The starting design is a 93-residue minibinder that rests its fourth and fifth helices against a class II aldolase/adducin family protein from a Bacillota bacterium.

Target sequence: MTTVNDEIRALCQEMQCMARRVVASDLVLGPGGNISARWNDWMIITASGYSFETLTEEHFTGIDIVSGRQVFGHLKPSSETPTHLACYRNRPDIRFVLHTHPPYTTAVGTTLGEIPPMVAEFPVIVPRLPVLGYVTPTTTEMANAVVECLRDADCVVLGNHGMVAVGETLEDAYNRTLVTEESARIYVYSRIVGEPKPMTPEQIERLNAALSAREEVGGVATR

Starting design: MALSIAERVERKMALYEWFKERYPEKLDEKAEEFGVDVEAFAAFADNPDDEEAFEELEEAMQKAMASLIYYALIKDGNVTDEDAEFFSELFRV

A model of the two together, with the target as the first chain:
Amino acid sequence: MTTVNDEIRALCQEMQCMARRVVASDLVLGPGGNISARWNDWMIITASGYSFETLTEEHFTGIDIVSGRQVFGHLKPSSETPTHLACYRNRPDIRFVLHTHPPYTTAVGTTLGEIPPMVAEFPVIVPRLPVLGYVTPTTTEMANAVVECLRDADCVVLGNHGMVAVGETLEDAYNRTLVTEESARIYVYSRIVGEPKPMTPEQIERLNAALSAREEVGGVATR
Amino acid sequence: MALSIAERVERKMALYEWFKERYPEKLDEKAEEFGVDVEAFAAFADNPDDEEAFEELEEAMQKAMASLIYYALIKDGNVTDEDAEFFSELFRV
Repeated sequence: MTTVNDEIRALCQEMQCMARRVVASDLVLGPGGNISARWNDWMIITASGYSFETLTEEHFTGIDIVSGRQVFGHLKPSSETPTHLACYRNRPDIRFVLHTHPPYTTAVGTTLGEIPPMVAEFPVIVPRLPVLGYVTPTTTEMANAVVECLRDADCVVLGNHGMVAVGETLEDAYNRTLVTEESARIYVYSRIVGEPKPMTPEQIERLNAALSAREEVGGVATR
Repeated sequence: MALSIAERVERKMALYEWFKERYPEKLDEKAEEFGVDVEAFAAFADNPDDEEAFEELEEAMQKAMASLIYYALIKDGNVTDEDAEFFSELFRV
């Protein structure tokens, strides 16, 4: 039987470990990212001002999702707390919110208003990816814009800023972020080599049909 | 729904008493660290007429309680599901 402290410490350790992976994947530049997890009626979120490179168990705070009041921890929560809370309040199915600053995604999204599907994995993992123009960080306006996008998507690109991804697992939020950055990076490289050729809707539809047939035959989810 | 000052005092005093029973030495430590005046804080239940004075007292109490809940959850590790629900109810509003 797991205890309350075992569950909360496990979430903090998972987020701490993920923060290192996010750094290793070049998905943050400096102190810019934040991660949170839902535990019952609480959100456990990274504290303000701490780099993903050096996060420890002590750098997390607990916030009541309904009231927004800090339940535990003496550090100030992330300045992006309003956006994280809004996600949990409007999506009861998600358990994690991951905010990163992927440079290729930001460059391509800000420039084009979209992330072209340059690799097959991207449209499978991220079937919808809204790209917003610039909205001032930390504001109610940004929180509302993110939540609106998340009604029918699991991630959103914020122009001149970065990306928010959500998930039932932290791995899902991370994979959505990573594959988006991969597609954006390959788009940039394609522009250097010549004219990019993103996948067509027909190619994506055919791929999804093929993957569904594999899952139905095998009875086990595969990629 | 906003709680009255009296209701906020009642909830924080319930939390204070919870810690007094279970972690009396740690409570004294954190109360001193954050400058908690528990008698002045509790008195606002009967005389809630100076919101600015109350805000200062409430801030100190809130910081001390958040630090103590961290201690109970993470360092000591003896918080039950029932205890966590008690904390949730007190911070809901």

Helix 4 lies across the target's Ile8 and the loop containing Phe72. Helix 5 meets the target's Trp39 and Trp42, then reaches toward its acidic Asp41 and Asp64. Every structure and binding effect here comes from computation, with no experiment behind it. Each step mutates the best design so far, the incumbent, and is judged against it.

## Step 1: Leu73Met

Problem: Binder Leu73, in helix 4, nestles against target Ile8, Trp42 and Phe72. What happens with methionine there?

Solution: Predicted binding is sharply reduced, and the starting design stays. The model cannot place the variant reliably; perhaps a flexible, unbranched chain fills this hydrophobic site less well.

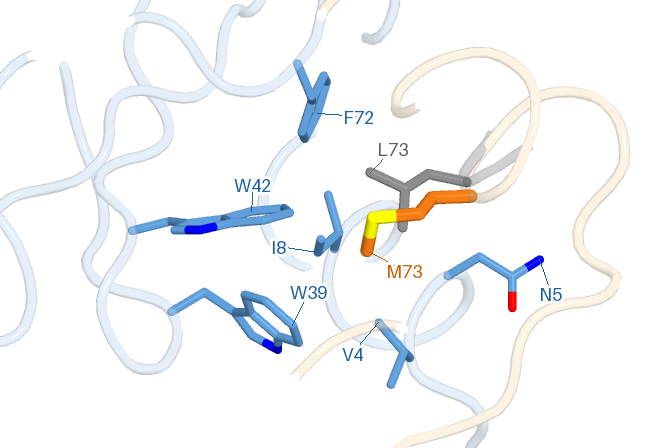
Leu73Met, with the old side chain gray, the new one orange, and target residues including Ile8, Trp42 and Phe72 blue. Throughout, dashed lines are the polar contacts of just the one model drawn; the text follows the consensus of the predictions, so the two can differ.

## Step 2: Arg92Lys

Problem: Binder Arg92, in helix 5, forms salt bridges with target Asp41 and Asp64 and touches Val66. How does lysine compare?

Solution: It is strongly disfavored by the calculation and dropped. Lys92 pairs only with target Asp41, suggesting that arginine's broad guanidinium group spans the aspartates in a way lysine cannot.

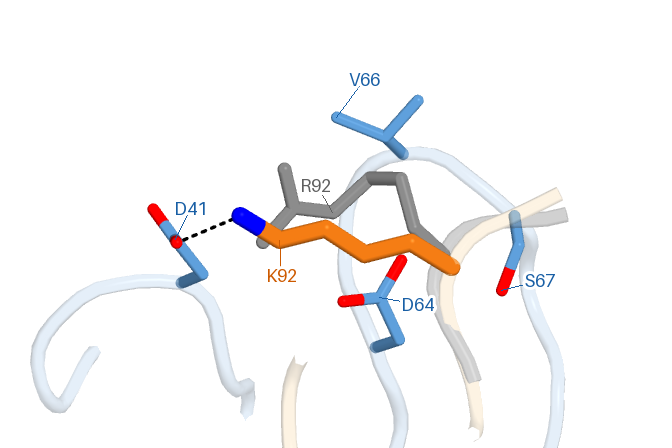
Arg92Lys beside target Asp41, Asp64 and Val66.

## Step 3: Ala14Glu + Asp81Lys

Problem: Binder Ala14, in helix 1, has no lasting target contact, and Asp81, in helix 5, grazes target Val4. What does changing their charges do?

Solution: The pair is predicted to be very damaging and is discarded. No dependable binding mode emerges, and the original contacts do not explain why.

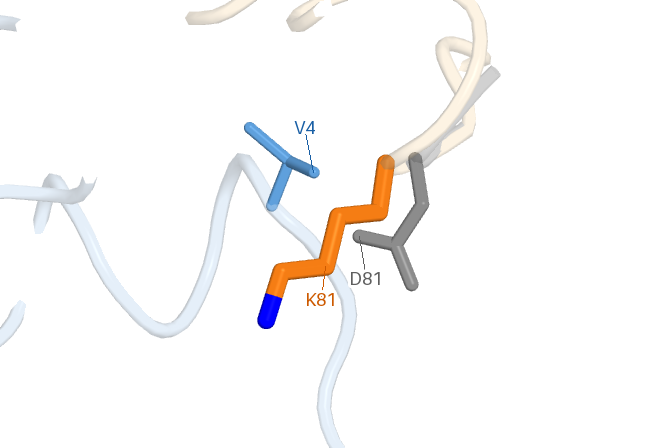
Asp81Lys near target Val4.

## Step 4: Ile74Val + Phe87Trp

Problem: Binder Ile74, in helix 4, contacts target Ile8, Arg9 and Glu57, while Phe87, in helix 5, leans on target Trp42. What if the first shrinks and the second grows?

Solution: Predicted affinity is much lower, so the incumbent stands. The binder's placement becomes uncertain; lost packing, crowding or both could be responsible.

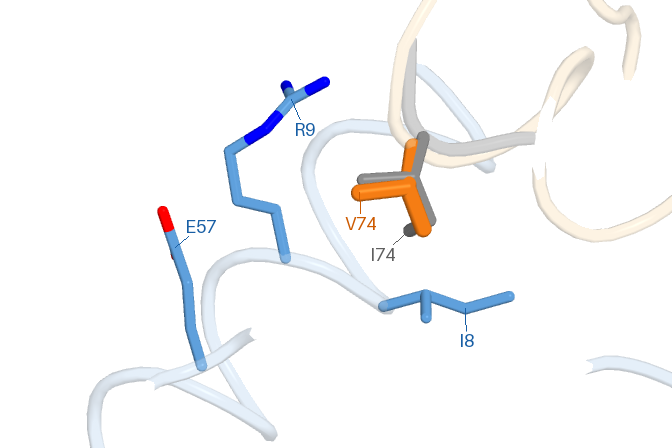
Ile74Val with target Ile8, Arg9 and Glu57.

## Step 5: Tyr70Glu + Arg92Trp

Problem: Binder Tyr70, in helix 4, rests on target Phe72, and binder Arg92 bridges the target aspartates. How do an acid and an aromatic fare in their places?

Solution: The calculation heavily disfavors them, and neither is kept. No convincing complex forms. Plausibly, glutamate sacrifices ring packing and tryptophan sacrifices charge pairing.

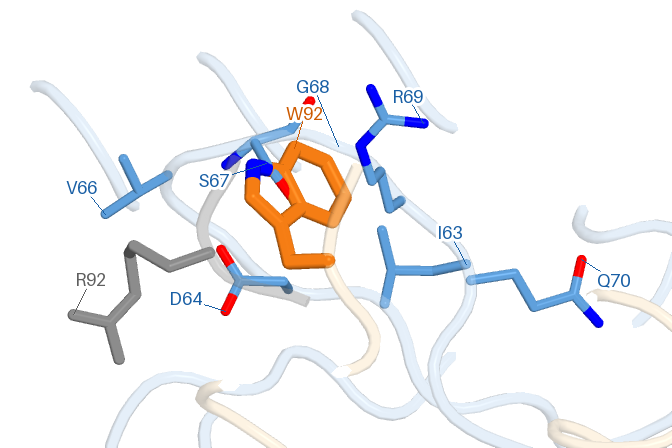
Arg92Trp overlaid on the earlier design's pose, near target Asp64 and Val66.

## Step 6: Ala66Asn

Problem: Binder Ala66, in helix 4, touches target Phe72 and shares a backbone hydrogen bond with target Gly73. What does asparagine do here?

Solution: Predicted binding is improved, and Ala66Asn joins the incumbent. Asn66 retains those contacts, packs against target Gln70 and Val71, and hydrogen-bonds to their backbone. Its amide probably suits the loop's exposed peptide groups.

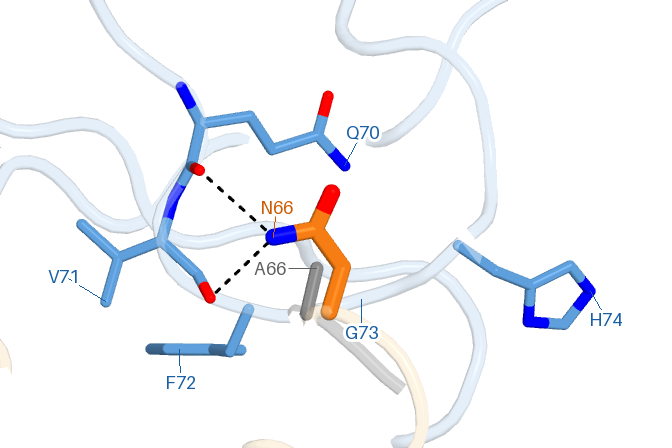
Ala66Asn along the target loop from Gln70 to His74.

## Step 7: Phe41Met + Phe91Leu

Problem: Binder Phe41, in helix 3, makes no consistent target contact. Phe91, in helix 5, covers target Gln70 and Val71 and has a backbone hydrogen bond to Ser67. What follows from replacing both rings?

Solution: Predicted affinity is far lower, and the pair is dropped. Leu91 touches only target Val71, and Asn66 loses its new hydrogen bonds. Reduced loop coverage may matter, though neither mutation is isolated here.

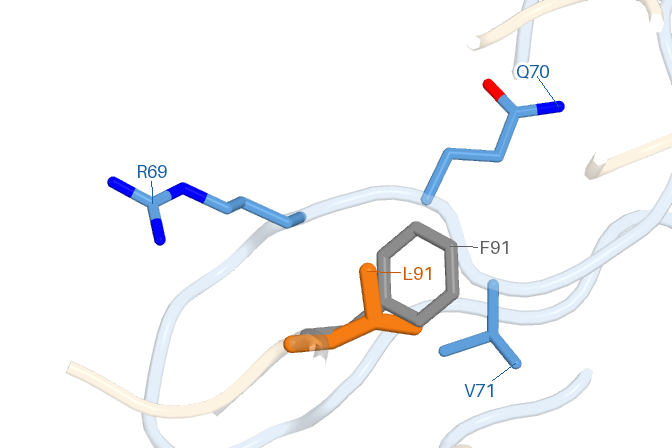
Phe91Leu beside target Arg69, Gln70 and Val71.

## Step 8: Arg11Asn + Tyr70Phe

Problem: Binder Arg11, in helix 1, lacks a regular target partner. Tyr70 now touches target Glu58 and Phe72 and hydrogen-bonds to the backbone of Glu57. What comes of removing a charge and a hydroxyl?

Solution: The pair is favored by the calculation, and both carry forward. Phe70 gives up the hydrogen bond but packs against target Glu57, Glu58, Phe72 and Gly73. Broader packing is a likely reason, although Asn11, still without a partner, could contribute indirectly.

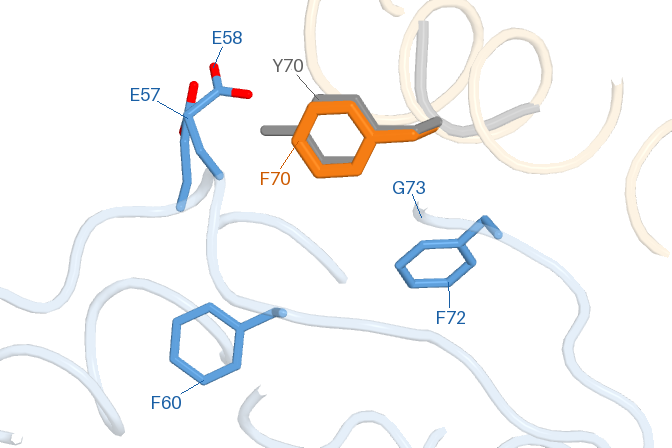
Tyr70Phe among target Glu57, Glu58, Phe72 and Gly73.

## Step 9: Phe87Leu + Arg92Tyr

Problem: Binder Phe87 meets target Trp42, and binder Arg92 pairs with target Asp41 and Asp64. What if one position loses a ring and the other gains one?

Solution: Predicted binding is greatly reduced, leaving the incumbent in place. The variant has no trustworthy docking geometry. Tyrosine cannot form salt bridges, but the smaller leucine may also be at fault.

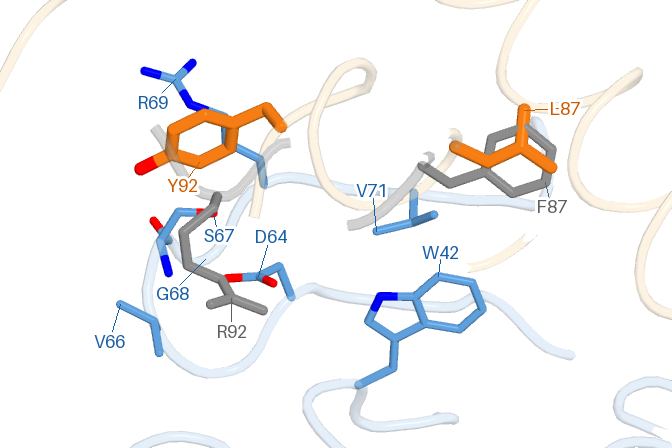
Phe87Leu + Arg92Tyr superimposed on the earlier pose, with target Trp42, Asp64 and Val66.

## Step 10: Phe91Leu

Problem: Binder Phe91 now lies over target Arg69, Gln70 and Val71. How does leucine perform as a lone mutation?

Solution: It is predicted to be severely damaging and is rejected. Leu91 reaches only target Val71, Asn66 loses hydrogen bonds, and Arg92 parts from target Asp41. The substitution seems to unsettle neighboring contacts, and could account for step 7.

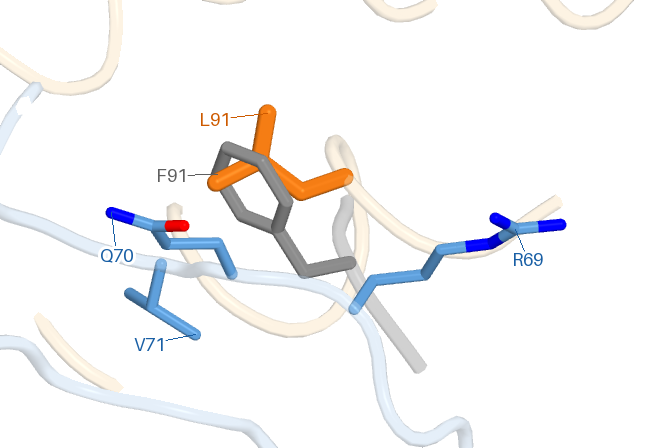
Phe91Leu facing target Arg69, Gln70 and Val71.

## Step 11: Asn66Leu + Phe91Leu

Problem: Binder Asn66 hydrogen-bonds to the backbone of target Gln70 and Val71, residues that binder Phe91 also covers. What does leucine at both positions do?

Solution: Predicted affinity is much lower, and the incumbent holds. Leu66 packs against the loop, but its side chain cannot hydrogen-bond, and Leu91 again meets only target Val71. Added hydrophobicity apparently does not compensate for Phe91Leu.

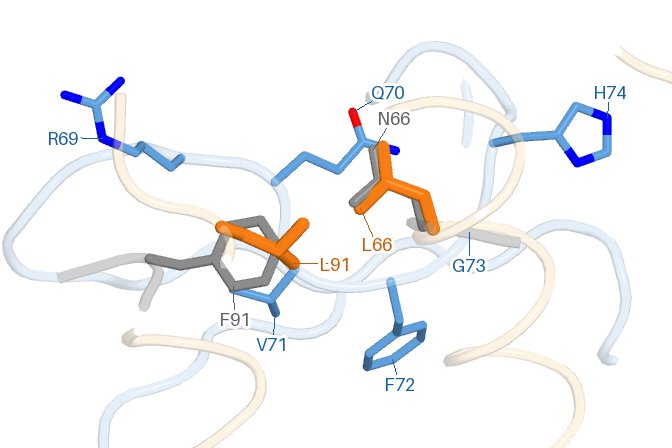
Asn66Leu + Phe91Leu along target Arg69 to His74.

## Step 12: Ala14Lys + Ile74Phe

Problem: Binder Ala14 has no persistent target contact, while Ile74 sits against target Ile8, Arg9 and Glu57. How do larger side chains fare?

Solution: They are predicted to be advantageous, giving a new incumbent. Phe74 keeps isoleucine's partners and adds target Cys12 and Phe72, while Lys14 stays unengaged. The ring probably fills the space between target helix and loop better, though it is not tested alone.

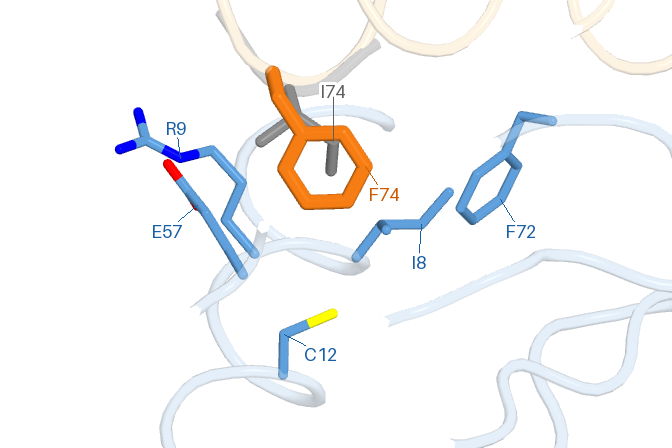
Ile74Phe amid target Ile8, Arg9, Cys12, Glu57 and Phe72.

## Step 13: Phe74Glu

Problem: Binder Phe74 touches the target's Ile8, Cys12 and Phe72 as well as its charged Arg9 and Glu57. How does glutamate suit this mixture?

Solution: The calculation strongly disfavors it, so Phe74 remains. Glu74 makes only a backbone hydrogen bond with target Arg9, with no salt bridge. The site appears to reward nonpolar packing despite the nearby positive charge.

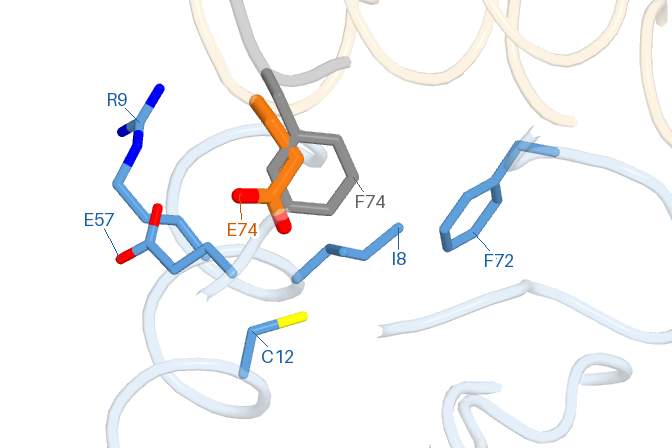
Phe74Glu with target Ile8, Arg9, Cys12, Glu57 and Phe72.

## Step 14: Phe70Arg + Arg92Asp

Problem: Binder Phe70 contacts target Glu57, Glu58, Phe72 and Gly73, and binder Arg92 faces the aspartates. What if the first turns positive and the second negative?

Solution: Predicted binding is steeply reduced, and both mutations are discarded. The model finds no secure arrangement. Asp92 would likely repel the target aspartates, and losing the ring may add to the cost.

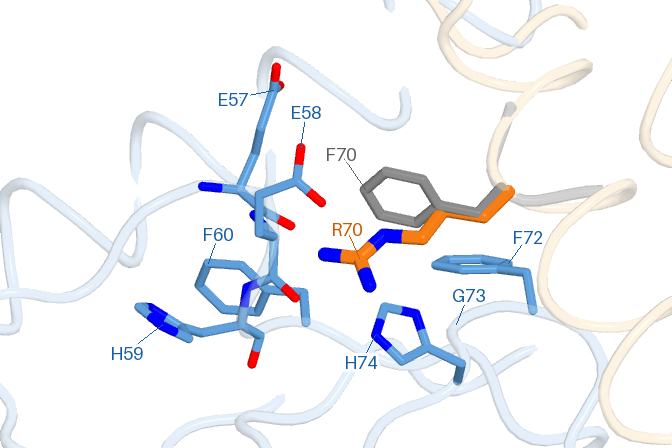
Phe70Arg laid over the earlier pose, near target Glu57, Glu58 and Phe72.

## Step 15: Phe91Ala

Problem: Binder Phe91 packs against target Gln70 and Val71. What happens when it is trimmed to a methyl group?

Solution: Predicted affinity is lower, and Phe91 stays. Ala91 only brushes those residues, consistent with the ring supplying useful packing. The penalty is milder than leucine's, albeit on a different incumbent, so size alone seems an incomplete explanation.

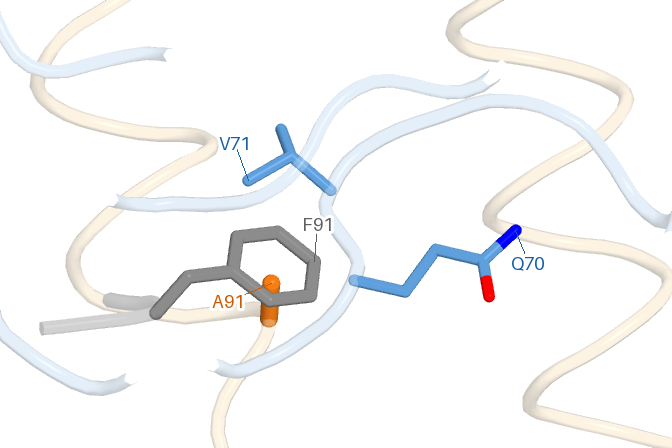
Phe91Ala opposite target Gln70 and Val71.

## Step 16: Arg92Gln

Problem: Binder Arg92 engages target Asp41, Asp64 and Val66. How does neutral, polar glutamine compare?

Solution: It is disfavored by the calculation and left behind. Gln92 scarcely reaches the aspartates, so lost salt bridges are the probable cause. The contacts do not explain why lysine, in the starting design, costs more.

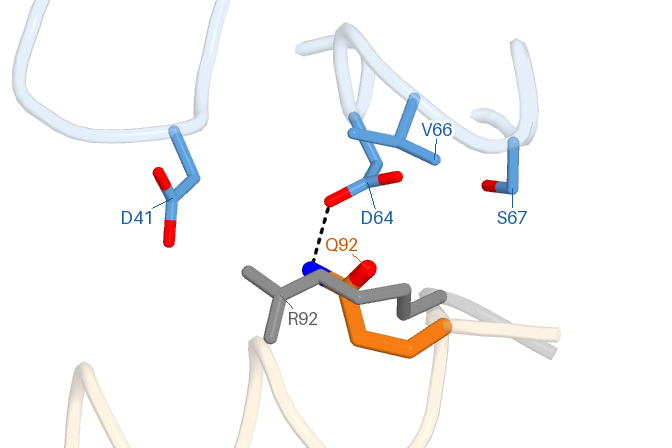
Arg92Gln near target Asp41, Asp64 and Val66.

## Step 17: Phe70Arg + Asp81Ser

Problem: Binder Phe70 lies against target Glu57, Glu58, Phe72 and Gly73, while binder Asp81 skims target Val4. What do these mutations do with Arg92 intact?

Solution: Together they are predicted to be highly damaging, and neither is adopted. The binder's position is unresolved. Position 70 may need a ring despite its acidic neighbors, but a role for Asp81 cannot be excluded.

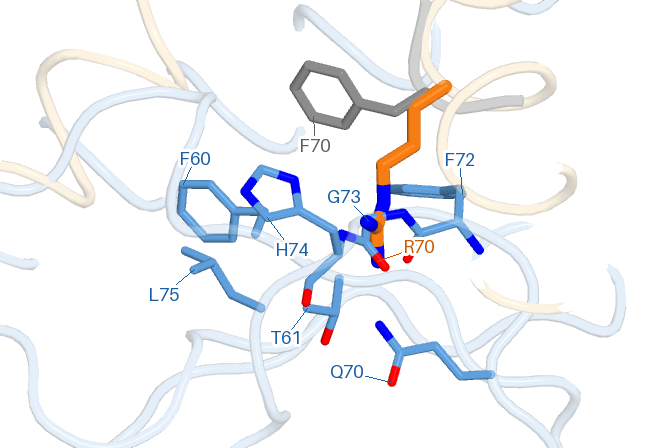
Phe70Arg mapped onto the earlier pose, with target Phe60, Phe72 and Gly73.

## Step 18: Leu73Gly

Problem: Binder Leu73 touches target Ile8 and Phe72 and has a backbone hydrogen bond to Asn5. What does removing its side chain do?

Solution: Predicted binding is drastically reduced, and leucine is retained. No reliable complex is found. Glycine presumably leaves a hydrophobic gap and may also loosen helix 4.

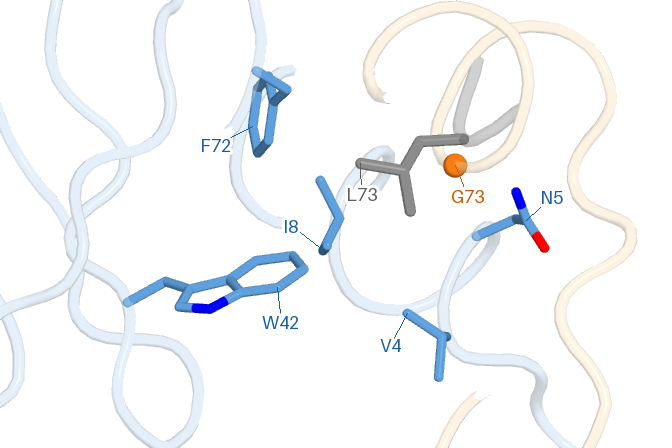
Leu73Gly set onto the earlier pose, beside target Asn5, Ile8 and Phe72.

## What this target wants

The best design comes from step 12 and carries Arg11Asn + Ala14Lys + Ala66Asn + Tyr70Phe + Ile74Phe. Its predicted binding is greatly improved over the start, and its interface is modelled with confidence.

Final design: MALSIAERVENKMKLYEWFKERYPEKLDEKAEEFGVDVEAFAAFADNPDDEEAFEELEEAMQKAMNSLIFYALFKDGNVTDEDAEFFSELFRV

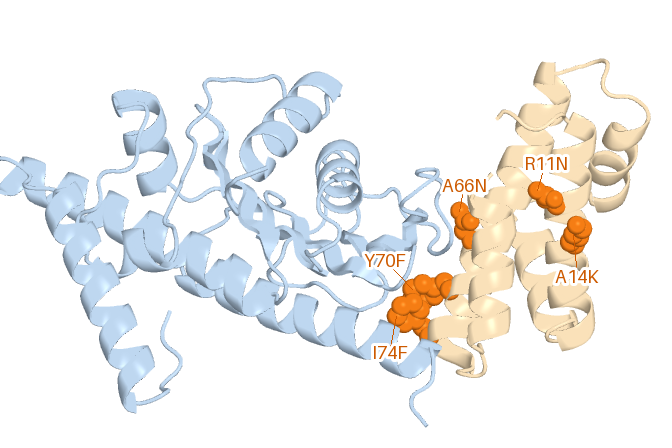
The final complex, with the target pale blue, the binder pale orange and side chains that differ from the start as orange spheres.

On binder helix 4, the predictions favor a hydrophobic cluster around target Phe72 and Ile8: phenylalanine at 70 and 74 and leucine at 73, alongside the untested Ile69. Each phenylalanine arrives with a helix 1 mutation whose share is unknown. Asparagine is favored over alanine at binder position 66, where it packs along the target loop, although its side-chain hydrogen bonds are not evident in the final model.

On helix 5, the predictions favor Phe91 over target Gln70 and Val71, and Arg92 between target Asp41 and Asp64. Binder Phe87 and Ser88 complete this face at target Trp42.

The calculations argue against methionine or glycine at binder position 73, glutamate at 74, smaller aliphatic residues at 91, and replacing Arg92, even with lysine. Charges at 70 and changes at 81 or 87 also look risky, though they appear only in pairs. Overall, the predictions favor close nonpolar packing across this surface, with arginine at the aspartate pair.